# Tuning a nanobody against a bacterial Aha1-like domain

The target was a bacterial Activator of Hsp90 ATPase homologue 1/2-like C-terminal domain-containing protein, possibly just one domain of it: MNKEVLVKEVNINAPAARVWEAITSKDEMKQWTGFDIAALEPVVGFEFSFYGYNEGTAFLHLCKITEVVPNKKFAYSWRYESMPDIDTLVTIELFDEGGRTRVRLTHEGLDKFPQDGDYKRSNFDMGWTEITKLLKELIEKK

The starting binder was a 113-residue nanobody (VHH): DVQLVESGGGLVQPGGSLRLSCAASESISSIGFLAWYRQGPGEQRELVAVILGVFPSKYADSVKGRFTISRDNAKNMVYLLMSNLRPEDTAVYYCNRLNGGPWGQGTQVTVSS

In silico complex, binder last:
């Protein structure tokens, strides 16, 4: 496994189109990720941002959509306002498997962040693990 | 073997504020993600808030805008600041790893006039 690429996979008992709605809707994305985004359109070049908070510190995330293949692939860059020269890439791929969907989330470039604090790779590993679990729970709930 | 100890509960009037504390026996950066849960009388335990590191914190809909989860890595503490408290917030509050166990004793919060 490439140390620079984090990979999470989850199998969701739903068609790819339903999963696509969850990952590209700002209101649904808020439910499984907590990202509070003012607007989201799944078009290449669309920019969105959101805050995370820890120890009273605001983490402003700056994202730009880099790839959109409907029902198959959604990718966006991921950087922090506090470290604008460190750019990383989140890619979400959907594989339709007979009415079930295998979701593969990858996050490239995490090793570029400082590894002695809140941006360490293991935090992203744990965070994406829980967030992808919540995606499955949201979709399979009803 | 991580020990998590809740404190800061008490009796408060509606509209009041409390800050709950969760003391960890190990570095909280090594524990994983920490969360607050609550269990009201005769109810199932429910997730209230979770810190997801650099990701946005997540809150139950019933507490959004009123509760704030935070942490202090240097003190190995996680906090839940509760404001504008309502009688329905009355519960035993627990700190734990997200989807973890075992549960501590919790801290009782009672909102009553």
């Amino acid at each position: 496994m490439n140390k620079e690429v984090l990979v999470k996979e989850v199998n969701i008992n739903a068609p790819a189109a339903r999963v696509w709605e969850a990952i590209t809707s700002k209101d649904e994305m808020k439910q499984w990720t907590g990202f509070d985004i003012a607007a989201l359109e799944p078009v290449v070049g669309f920019e969105f941002s959101f805050y995370g908070y820890n120890e009273g510190t605001a983490f402003l995330h700056l994202c730009k959509i880099t790839e959109v293949v409907p029902n198959k692939k959604f990718a966006y860059s991921w950087r922090y306002e506090s470290m604008p020269d460190i750019d990383t890439l989140v890619t979400i791929e959907l594989f339709d498997e007979g009415g079930r969907t295998r979701v593969r989330l990858t996050h490239e470039g995490l090793d570029k962040f400082p590894q002695d604090g809140d941006y360490k790779r293991s935090n992203f590993d744990m965070g994406w693990t829980e967030i992808t679990k919540l995606l499955k729970e949201l979709i399979e709930k009803k | 073997d991580v020990q998590l100890v809740e404190s800061g509960g008490g009796l408060v009037q509606p509209g009041g504020s409390l800050r709950l504390s969760c003391a960890a026996s190990e570095s909280i950066s090594s524990i994983g993600f920490l969360a607050w849960y609550r269990q009201g009388p005769g109810e199932q335990r429910e997730l209230v808030a979770v810190i997801l590191g650099v990701f946005p914190s997540k809150y139950a809909d019933s507490v959004k805008g009123r509760f704030t989860i935070s942490r202090d890595n240097a003190k190995n503490m996680v906090y839940l600041l509760m404001s504008n408290l309502r009688p329905e917030d009355t519960a035993v509050y627990y700190c734990n790893r997200l989807n973890g166990g075992p549960w501590g004793q919790g801290t009782q919060v009672t909102v009553s006039s």

The target site combined helices (Q31 to T33, and much of N123 to L134), strands (including F50 to N54, F59, H61, W78 and Y80) and loops (G34, F35, E55, and D118 to K120). It was rich in aromatic side chains, with several charged ones alongside. Numbering runs sequentially along each chain and follows no antibody scheme. Every structure and binding outcome here was computed, not measured.

## CDR2 and the neighbouring loops

Round 1 changed the binder's CDR2 with G53→E and P56→R, and the predicted effect on binding was detrimental. The starting design remained the running best. Neither it nor the variant could be placed reliably on the target, so there were no trustworthy contacts to explain why the two long, charged side chains did worse.

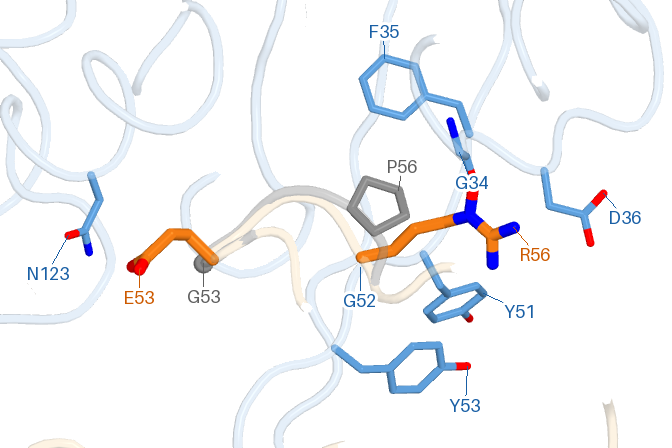
Binder changes G53→E and P56→R with target G34, F35, Y53 and N123, showing old side chains in gray, new ones in orange and target residues in blue. Here and below, any dashes link polar atoms that lie close in one sampled model; the text follows the consensus of the predictions, so the two can differ.

Round 2 paired G32→K in CDR1 with V54→S in CDR2. With the binder carrying both, the complex was expected to be less stable. One change added a positive charge and the other replaced a branched hydrophobic group with a small polar one, but the binding geometry was too uncertain to blame either.

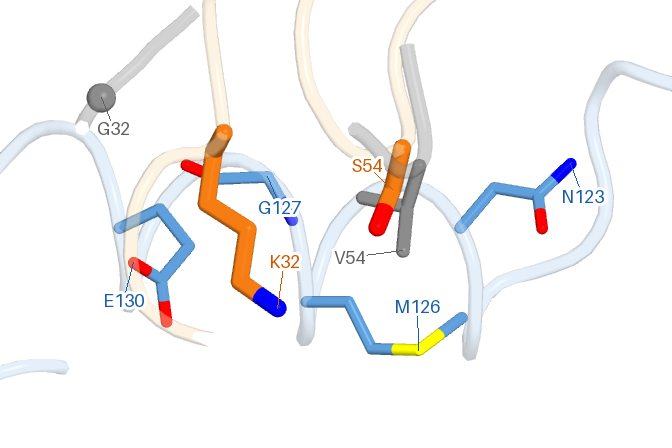
Binder changes G32→K and V54→S with target N123, M126, G127 and E130, the old binder overlaid on the new pose.

Round 3 tried N99→Y in the binder's CDR3, and this variant was predicted to bind about as strongly as the running best. Trading an amide for an aromatic ring left the nanobody's placement unresolved, and the change was not kept.

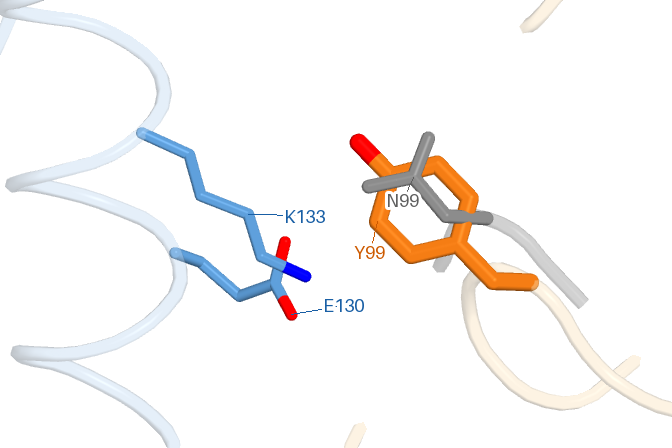
Binder change N99→Y with target E130 and K133.

In round 4, following G53→S and P56→D, the binder was modelled as binding more weakly. These were shorter polar residues at the positions changed in round 1. Both rounds removed a flexible glycine and a rigid proline, so altered loop shape was a possible cause, though no dependable structure backed that up.

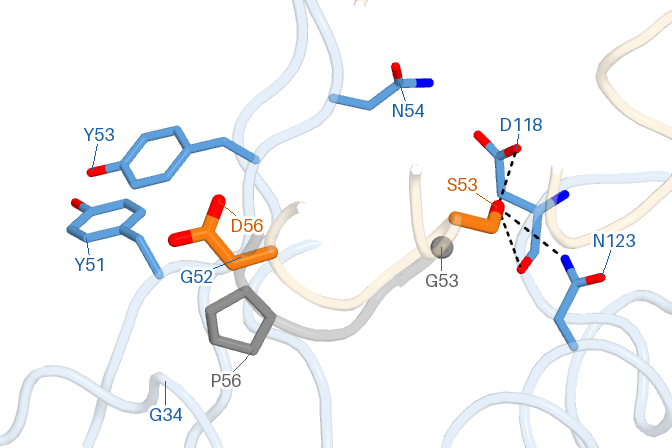
Binder changes G53→S and P56→D with target G34, Y53, N54, D118 and N123.

With V54→Y in round 5, computed binding came out weaker than for the running best. Offering an aromatic ring to an aromatic-rich target was not enough at this binder position. Tyrosine may have been too bulky, but the model was too uncertain to show a clash.

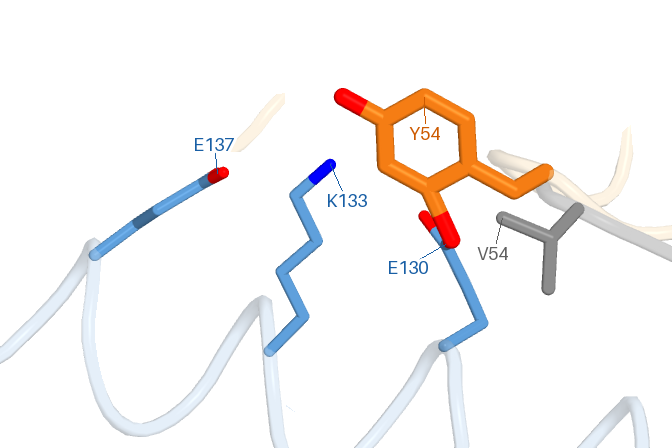
Binder change V54→Y with target E130, K133 and E137, the old binder overlaid on the new pose.

In round 6, where F55→N and N99→Y were made together, the binder's predicted affinity slipped. Again no contacts could be trusted. Since N99→Y alone had been neutral, suspicion fell on replacing the hydrophobic ring of binder F55 with a polar amide.

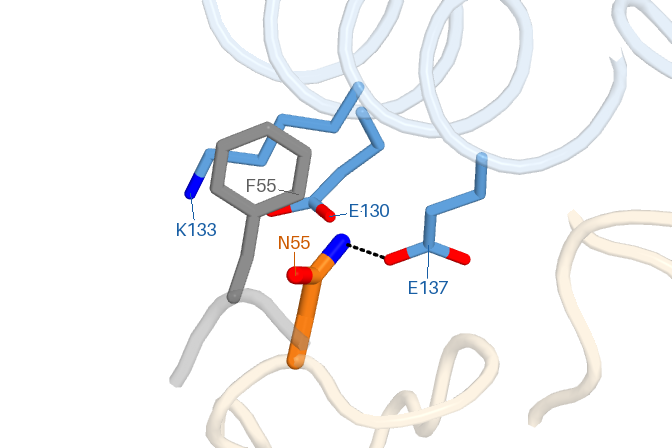
Binder change F55→N with target E130, K133 and E137, the old binder overlaid on the new pose.

Round 7 combined F33→Q in CDR1 with P56→Q in CDR2, and the modelled effect on binding was unfavorable. Two nonpolar rings on the binder became flexible amides. Lost hydrophobic surface could have mattered, but the complex remained poorly defined and the two changes could not be separated.

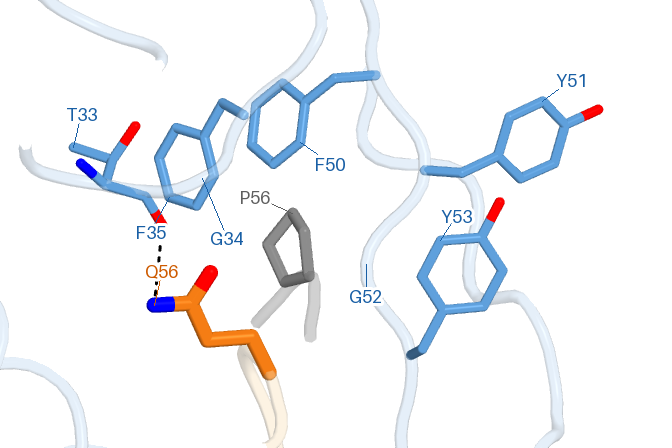
Binder change P56→Q with target G34, F35, F50 and G52.

Round 8 made F55→G alone, and the complex was expected to be less stable. There were still no reliable contacts to compare, but this time the loss belonged to a single binder position. Together with round 6, it suggested that the phenylalanine supplied hydrophobic bulk that neither glycine nor asparagine could replace.

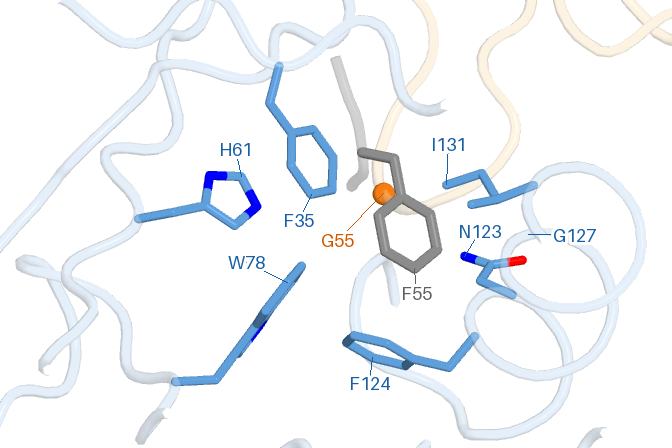
Binder change F55→G with target F35, W78, F124, G127 and I131.

The round 9 variant, carrying G53→R and P56→Y, was predicted to bind less strongly. Large side chains at these two binder positions thus joined the pairs from rounds 1 and 4 in falling short, and the uncertain placement gave no reason why. The starting design was still the running best.

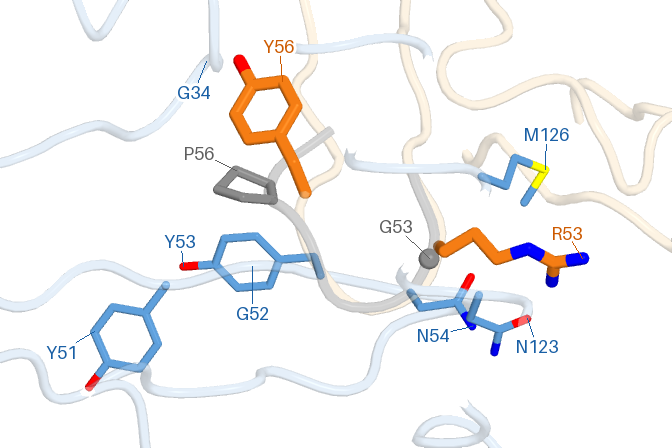
Binder changes G53→R and P56→Y with target G34, Y53, N54, N123 and M126.

In round 10, following L52→M and V54→P, the binder was predicted to bind far more strongly, and this became the running best. The nanobody now had a well-defined position on the target. Binder M52 lay against target E130, while binder P54 nestled against target Y119, N123 and F124 and made backbone hydrogen bonds to target H61 and Y80.

Proline restricts the backbone and presents a compact nonpolar ring that sits well against aromatic side chains. That could explain why the serine and tyrosine variants at binder position 54 had not done the same. Methionine, however, is unbranched and more adaptable than leucine, and it arrived in the same round, so the credit belonged to the pair.

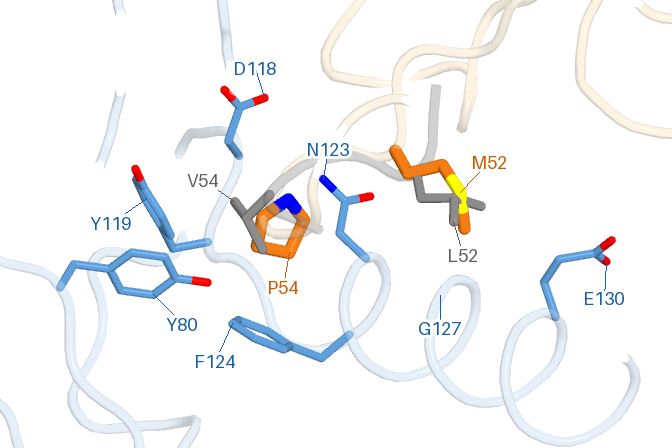
Binder changes L52→M and V54→P with target Y80, Y119, N123, F124 and E130.

## The flanks of CDR2 and the CDR1 edge

With G53→P and K58→R in round 11, computed binding came out stronger than for the running best, and both changes were carried forward. Binder G53 had only grazed target F59, D118 and N123. The proline rested against F59 and D118 and made a backbone hydrogen bond to N123. Binder K58 had leaned on target L134, whereas the arginine hydrogen-bonded to the backbone of target Q31, W32 and T33. Its guanidinium group can donate to several carbonyls at once, which plausibly suited this end of a helix.

The neighbouring contacts shifted too. Binder P54 gained packing against target F59 and Y80, giving up its hydrogen bond to Y80 and its contact with N123. Binder P56 left target H61 and met target G34. The gain could have come from a stiffer, better-fitting loop, from the arginine, or from both.

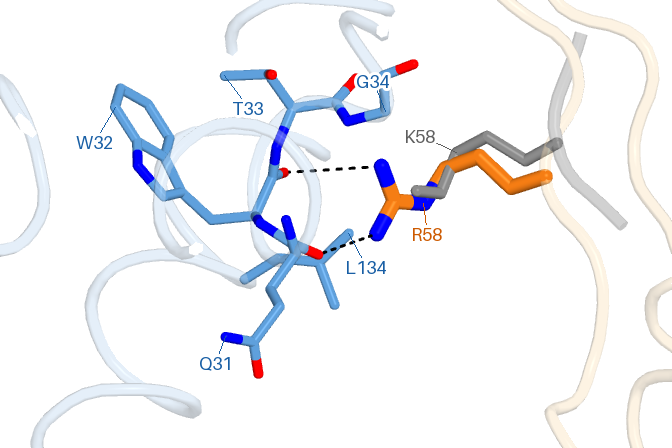
Binder change K58→R with target Q31, W32, T33, G34 and L134.

In round 12, where G32→A and F33→H were made in CDR1, predicted affinity slipped and the pair was dropped. Binder position 32 was marginal either way, brushing target M126 as glycine and target N123 as alanine. Binder F33 had covered N123, M126 and G127 on the target helix, and histidine kept the first two but lost G127. A helical glycine leaves a shallow hollow, which the larger, less polar phenyl ring probably filled better.

Elsewhere, binder M52 reached target I131, binder P53 reached target N54, and the backbone of binder P54 bonded to target H61. Against that, the binder lost hydrogen bonds from S29 to target K120 and from R58 to target T33, along with the contact between its framework S70 and target E55. Either change could have driven this rearrangement.

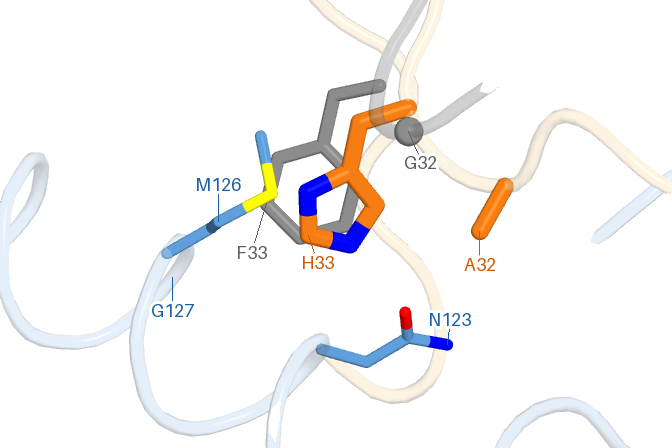
Binder changes G32→A and F33→H with target N123, M126 and G127.

Round 13 made R58→G, and the predicted effect on binding was detrimental, so the arginine stayed. Glycine kept no consistent contact with the target. The hydrogen bonds to the backbone of target Q31, W32 and T33 disappeared, and binder S70 again parted from target E55. This single change supported a role for R58 as an anchor, although it did not show how much arginine had gained over lysine.

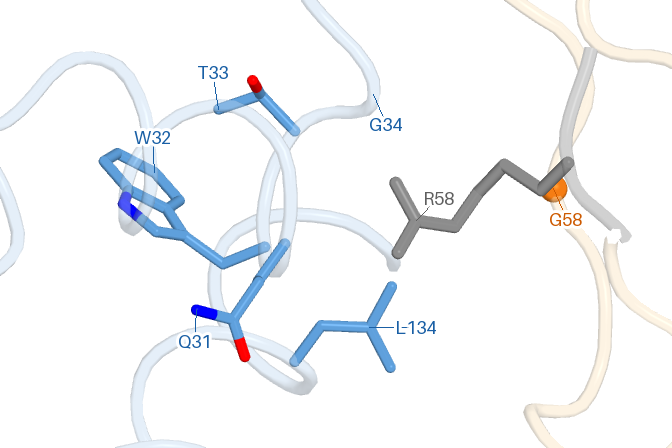
Binder change R58→G with target Q31, W32, T33, G34 and L134.

Round 14 put S29→D into CDR1. With this change the complex was expected to be more stable, and the variant became the running best. Both serine and aspartate made a backbone hydrogen bond to target K120. The only new feature was a negative charge close to target D118, which would ordinarily be repulsive, so the contacts did not explain the gain. General attraction to the positive K120 was conceivable, but no salt bridge to it appeared.

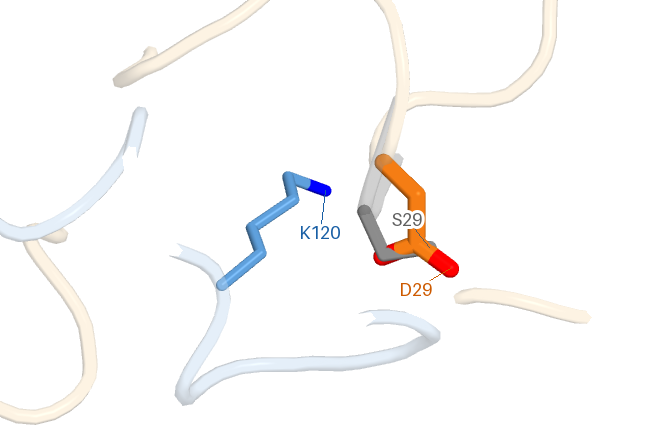
Binder change S29→D with target K120.

The round 15 variant, S57→A in CDR2, was predicted to bind about as strongly as the running best and was not adopted. Binder S57 had only skimmed target Y53, and alanine made no lasting contact. The hydroxyl apparently contributed little, despite sitting between two well-engaged residues.

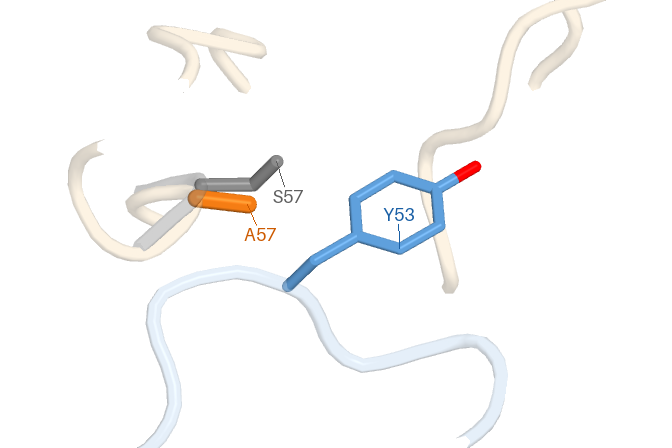
Binder change S57→A with target Y53.

## The whole interface

The best design overall came from round 14 and carried S29→D, L52→M, G53→P, V54→P and K58→R. Its interface was modelled with confidence, and its predicted binding was far better than that of the start.

Its sequence was: DVQLVESGGGLVQPGGSLRLSCAASESIDSIGFLAWYRQGPGEQRELVAVIMPPFPSRYADSVKGRFTISRDNAKNMVYLLMSNLRPEDTAVYYCNRLNGGPWGQGTQVTVSS

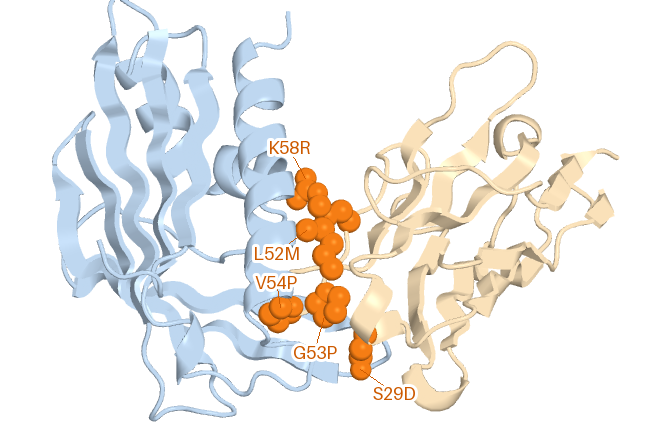
The whole final complex, with the target in pale blue, the binder in pale orange and the side chains that differ from the start as orange spheres.

The predictions favored a largely nonpolar, proline-rich CDR2 set against the target's aromatic residues. Binder P53 met target F59 and D118, and binder P54 met target F59, Y80, Y119 and F124. The ring of binder F55 sat among target F35, W78, F124, G127, W128 and I131, while binder P56 covered target G34, F35, F50 and G52.

Around that core, they favored a hydrophobic ring at binder position 33 over the target helix, an arginine at 58 to bond with the target backbone, and, for unclear reasons, an aspartate at 29. Binder M52 and L98 both rested on target E130. Binder I51 and framework R71 lay against target N54, with R71 also forming a salt bridge to target D118, though neither was varied.

Binder positions 57 and 99 were indifferent to the one substitution tried at each, the latter only in the starting design. The predictions argued most directly against stripping the side chain from binder F55 or R58, or putting tyrosine at 54. Every variant that replaced binder G32, F33 or P56 also did worse, always alongside another change, so keeping those residues was the safer choice on less direct evidence.